Q: The target is an EVE domain-containing protein from Actinoplanes.

Target sequence: MAHWLLQTNSKDERVTPGTAAWPIRRHRERVEPGDGVVVWRSGRGGGVVAAGVVSGKAGDHTAIDVTLDRVFPVIGRETLKADERFAGAQVLRAPGGGNPLPVDQPAWEAIEERIPPQGPVAATVRGAAAAVAAGATAVREALRTAVKRN

Starting binder: SEEERRQAEIDIREIAEILSVYERRLDGEVDEGEEYIYTYDEMYDYLIDFYEFLADQVAELIAKGESKEQAEQYLDLMEIVEELLARVEAKL

A: All structures and binding effects here are predictions, not measurements.

Q: The starting binder has no reliable placement, so its Asp41 and Phe50 have no contacts to name. How do D41G and F50N look for binding?

A: Promising: predicted binding improves, and this becomes the template for further mutations. Asn50 rests against target Pro95 and hydrogen-bonds to its backbone, while Gly41 grazes target Asn9. An amide may suit that backbone better than a nonpolar ring, though either mutation could be responsible.

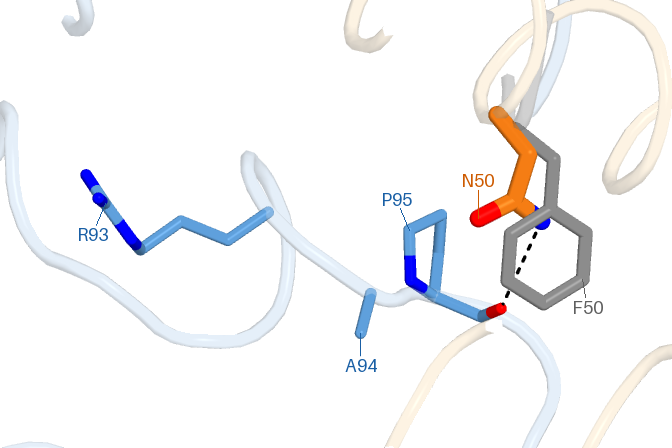
F50N beside target Arg93, Ala94 and Pro95, with the old side chain gray, the new one orange and target residues blue. Dashes in these pictures mark polar contacts in a single prediction; the text goes by what most predictions agree on, which may be fewer bonds.

Q: Besides that Asn50 contact, binder Phe53 lies against target Arg93, and Lys68 meets target Val147 and Lys148. Is binding gained or reduced with N50F, F53Y and K68T?

A: Sharply reduced, in the prediction, with no dependable bound arrangement. Losing Asn50's hydrogen bond may contribute, but the three effects can't be separated.

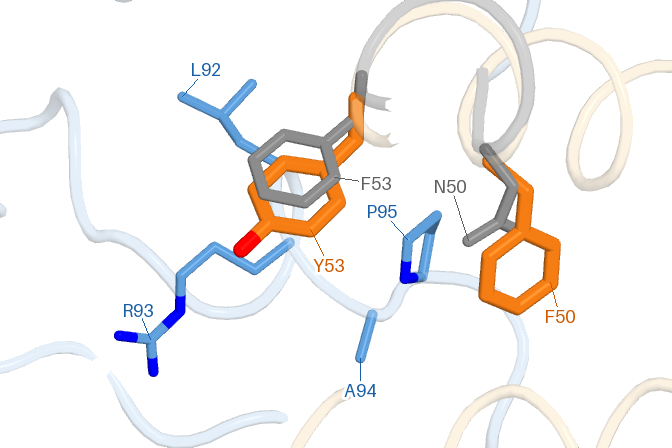
N50F and F53Y near target Leu92 through Pro95.

Q: Binder Glu52 has no lasting target contact. Does E52D strengthen the binder's hold?

A: Yes, modelled binding is much stronger, and the template takes it. Asp52 forms a salt bridge with target Arg44, so the shorter side chain probably positions the same charge better. Binder Ile48 and Met78 also gain contacts with target Arg44 and Leu143 respectively, while Lys68 lets go of target Val147 and Lys148.

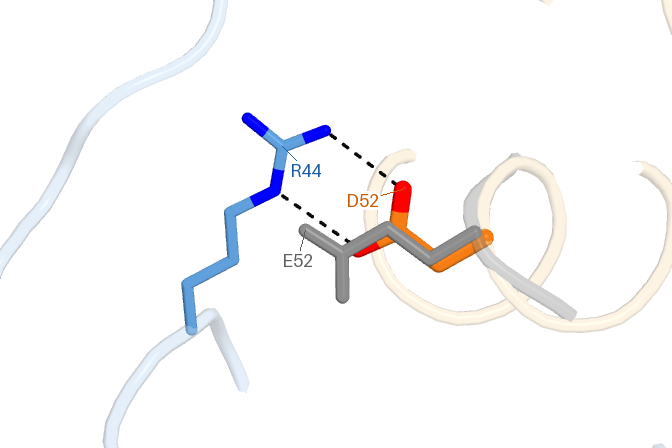
E52D beside target Arg44.

Q: Binder Gly41 grazes target Asn9, and Glu42 leans on it, near the like charge of target Asp12. Are G41N and E42D harmful or helpful to the complex?

A: Helpful, as computed, and both carry forward. Asn41 sits against target Asn9 and Asp42 hydrogen-bonds to it. Binder Asp45 gains contacts with target Asn9 and Ser10, and Asp49 with target Ser42. Together, the mutations may improve polar fit and ease repulsion.

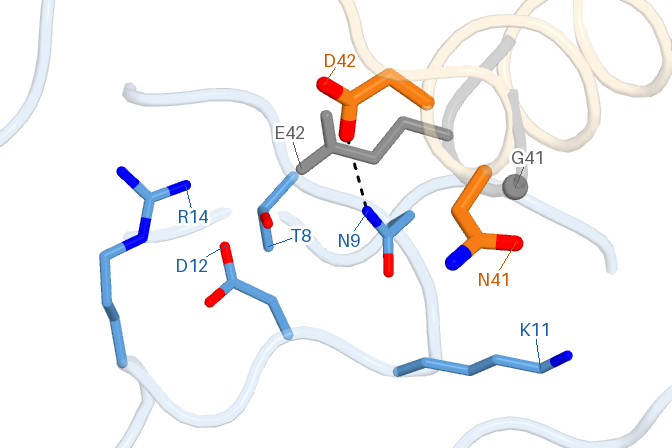
G41N and E42D near target Asn9, Lys11 and Asp12.

Q: Binder Asp49 touches target Ser42, bonds to the Gly43 backbone and pairs with Arg77; binder Glu72 pairs with target Arg144. How do D49E and E72D look?

A: Poor; predicted binding deteriorates greatly, leaving no trustworthy placement. Both charges are preserved, which suggests that side-chain length matters at one or both sites.

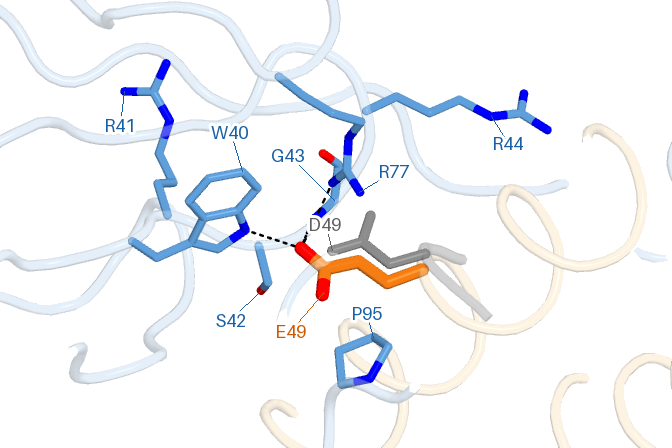
D49E among target Ser42, Gly43, Arg44 and Arg77.

Q: Tyr38, in a binder loop, hydrogen-bonds to the backbone of target Gly96 through Gly98. Is binding gained or reduced with Y38H plus D49W, which replaces target Arg77's partner?

A: Heavily reduced, by prediction, and no convincing complex emerges. Tryptophan removes a charge and may crowd the site, while histidine may fall short of the glycines.

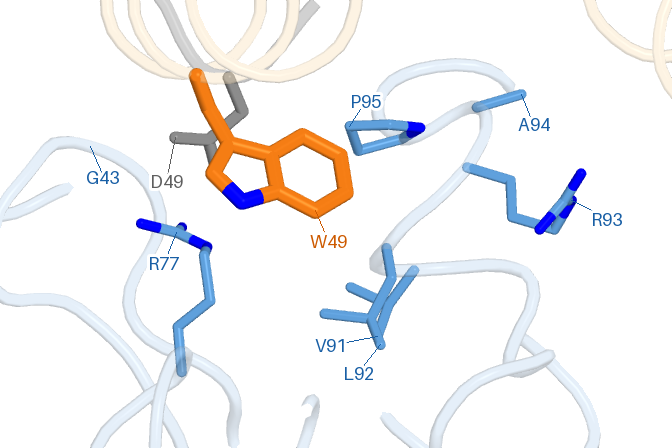
D49W laid onto the template's pose, near target Gly43, Arg77 and Pro95.

Q: Binder Tyr46 bonds to target Gln7's backbone and touches target Ser42 and Gly96. Does Y46N strengthen the hold?

A: No, expected binding stays roughly where it was, so Tyr46 remains. Asn46 hydrogen-bonds to target Ser42 and still touches Gly96, perhaps compensating for the lost ring.

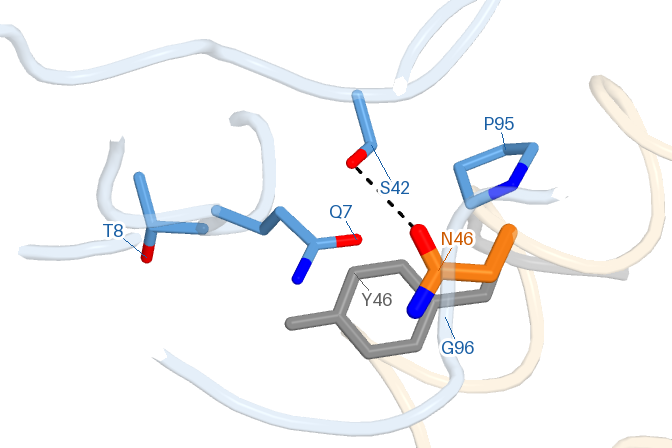
Y46N near target Gln7, Ser42 and Gly96.

Q: Binder Gln7 and Phe53 both lie against target Arg93. Are Q7E and F53W harmful or helpful?

A: Very harmful in the model, with no reliable pose. The larger ring may not fit, although Q7E could share the blame.

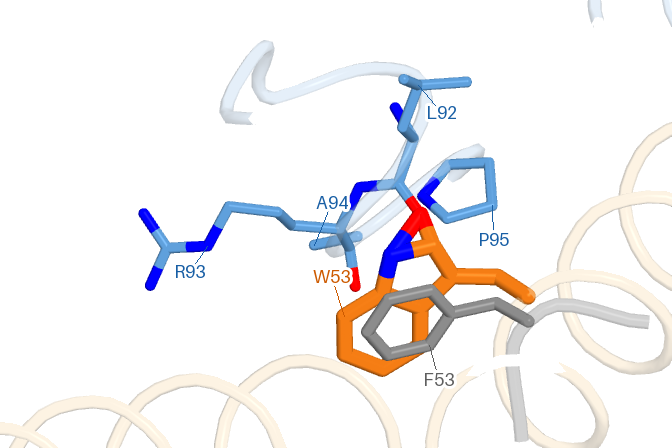
F53W near target Leu92 through Pro95.

Q: How does F53R alone look, at that same contact with target Arg93?

A: Poor; computed binding deteriorates badly, and the placement becomes uncertain. A positive charge replacing the ring would plausibly repel the target's arginine.

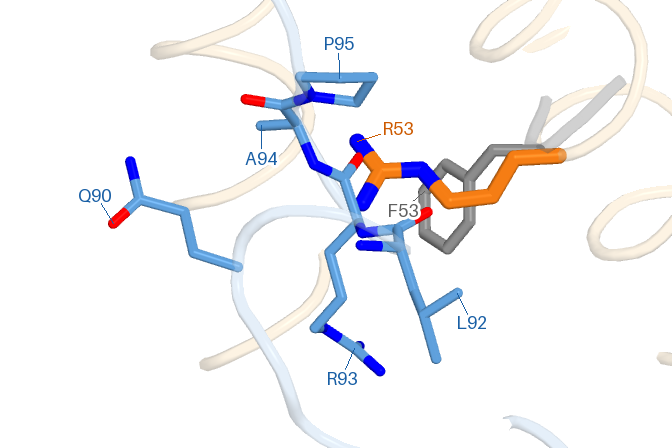
F53R laid onto the template's pose, near target Gln90, Leu92 and Arg93.

Q: Binder Gly33 has no stable contact, Glu34 pairs with target Arg25, and Tyr44 brushes target Ala130 and Val132. Is binding gained or reduced with G33E, E34Y and Y44H?

A: Gained, the prediction says, and all three join the template. Glu33 forms salt bridges with target Arg25 and Arg28, Tyr34 lies along Arg25 and hydrogen-bonds to it, and His44 skims target Val132. Fuller engagement of the arginines is a likely reason, though no mutation is isolated.

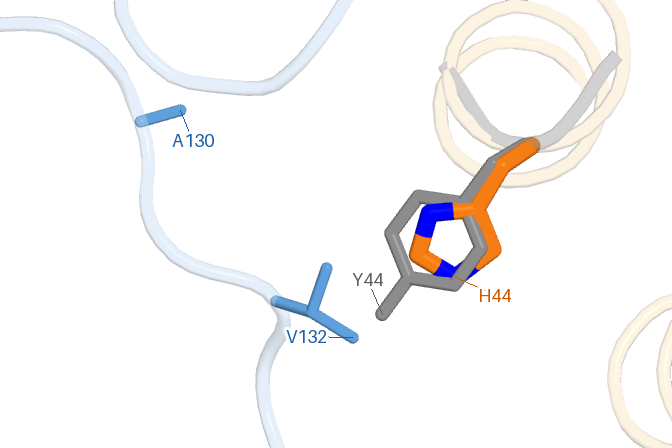
Y44H near target Ala130 and Val132.

Q: Binder Ile48 contacts target Arg44 and Val132, while Val88 has no regular partner. Do I48V and V88T strengthen the hold?

A: No, modelled binding stays about level, and the template stands. Val48 keeps both contacts, apparently sufficing, and Thr88 gains none. Binder Tyr38 and Asp45 lose some hydrogen bonding at no evident cost.

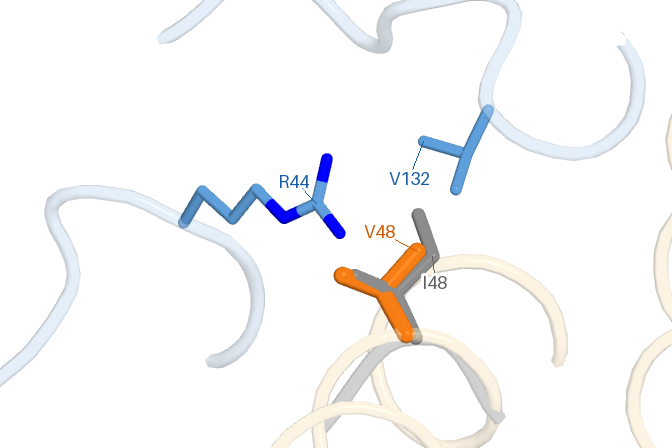
I48V beside target Arg44 and Val132.

Q: Binder His44 only skims target Val132. Is H44Y, combined with I48V, harmful or helpful?

A: Neither; the pair is predicted to be roughly neutral and isn't kept. Tyr44 bonds to the backbone of target Ala129 and Ala130, and Val48 retains isoleucine's partners. The contacts don't explain why the added bonds bring nothing.

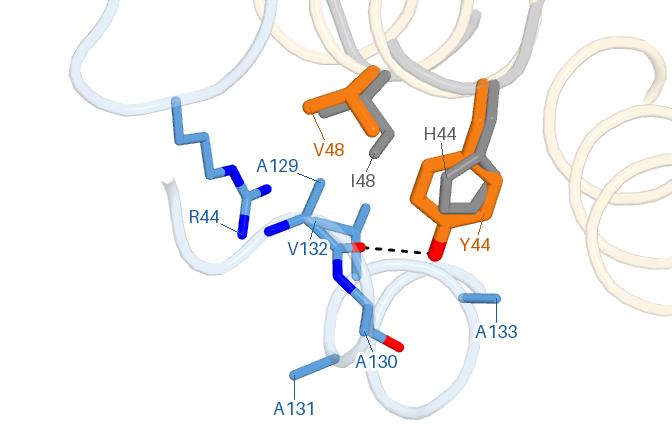
H44Y and I48V near target Arg44, Ala129, Ala130 and Val132.

Q: Binder Glu14 hardly reaches target Ala94. How does E14L look alongside H44Y?

A: Unremarkable, with computed binding unchanged and the template too. Leu14 settles against target Gln90 and Ala94, and Tyr44 bonds to target Ala131's backbone. Contacts lost by binder Tyr38 and Ile48 may offset these.

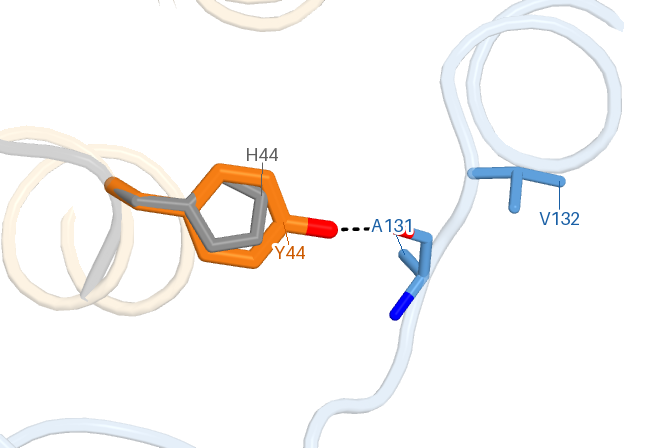
H44Y near target Ala131 and Val132.

Q: Binder Ala59 makes no consistent contact. Is binding gained or reduced with A59K and H44Y?

A: Neither; the prediction is about the same, so neither is adopted. Lys59 reaches target Leu143, while Tyr44 finds no steady partner. Its shifting contacts across designs suggest that it contributes little.

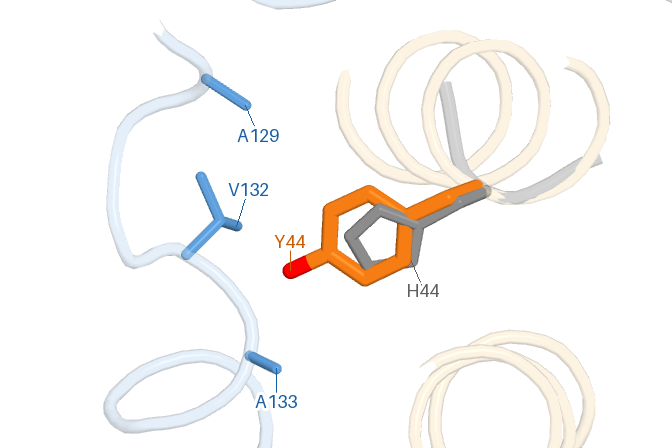
H44Y near target Ala129, Val132 and Ala133.

Q: Binder Tyr51 rests on target Ala136 and bonds to its backbone. Does Y51F, with E14L and H44Y, strengthen the hold?

A: No, expected binding hardly moves, and the template stays. Phe51 contacts target Ala136 and Val139, possibly trading the hydrogen bond for nonpolar packing. Leu14 only brushes target Ala94, and Tyr44 bonds to target Ala130's backbone.

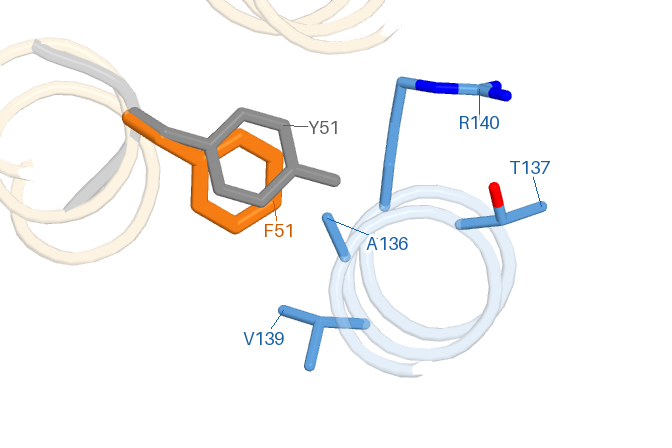
Y51F near target Ala136, Val139 and Arg140.

Q: Binder Glu33 pairs with target Arg25 and Arg28, Tyr34 engages target Arg25, and Tyr51 meets target Ala136. Are E33D, Y34D and Y51Q harmful or helpful?

A: Harmful, as modelled. Asp34 forms a salt bridge with target Arg25, but Asp33 has no lasting partner and Gln51 merely grazes target Arg44. Shorter reach, lost aromatic packing or both may be responsible.

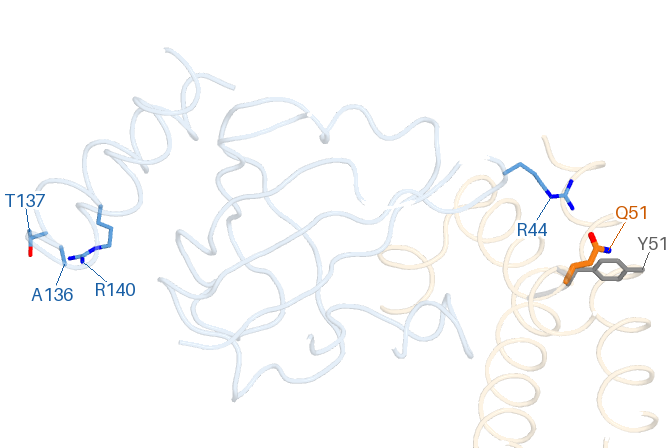
Y51Q near target Arg44, Ala136 and Arg140.

Q: How do H44Y and Y51F look by themselves, at those contacts with target Val132 and Ala136?

A: Unremarkable, with predicted binding unchanged, so neither is kept. Tyr44 touches target Val132 and bonds to the Ala129 backbone, while Phe51 again meets target Ala136 and Val139. The hydroxyl of binder Tyr51 appears dispensable.

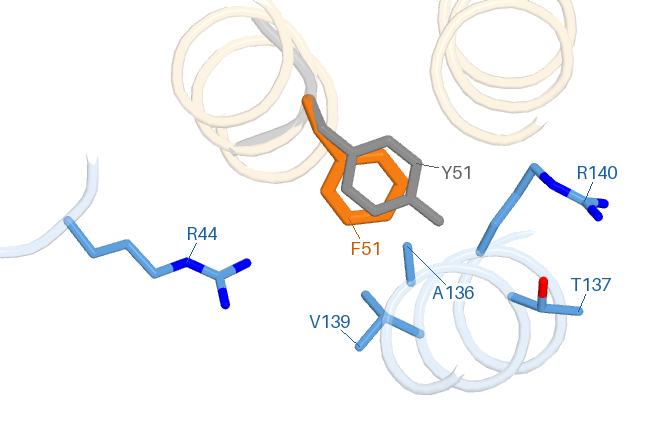
Y51F among target Arg44, Ala136, Thr137 and Val139.

Q: Which design is best overall?

A: The one carrying G33E, E34Y, D41N, E42D, Y44H, F50N and E52D. It has a confidently modelled interface and is predicted to bind far better than the start.

Its sequence: SEEERRQAEIDIREIAEILSVYERRLDGEVDEEYEYIYTYNDMHDYLIDNYDFLADQVAELIAKGESKEQAEQYLDLMEIVEELLARVEAKL

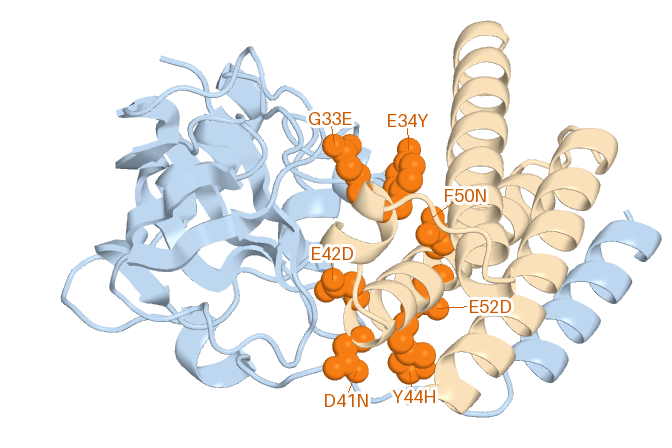
The whole complex, with the target pale blue, the binder pale orange and side chains that differ from the start as orange spheres.

Q: What does this target want from a binder?

A: The predictions favor acids of suitable length facing its arginines: binder Glu33 at target Arg25 and Arg28, Asp49 at target Arg77 and, most clearly, Asp52 at target Arg44. The binder's fourth helix adds Glu72, Asp76 and Glu82 against target Arg144 and Arg140, and nonpolar Leu75 against target Leu143 and Val147, though none is tested alone.

They also favor hydrogen-bonding side chains at the target's loops, with binder Asn50 and Tyr38 along target Pro95 through Gly98, and Asn41 and Asp42 around target Asn9. Phenylalanine is preferred at binder position 53, and either tyrosine or phenylalanine serves at 51. Binder positions 14, 44, 46 and 48 tolerate the mutations tried without benefiting.

They disfavor arginine at binder position 53 and, less certainly because other mutations came along, bigger rings there, anything longer than aspartate at 49, and phenylalanine at 50.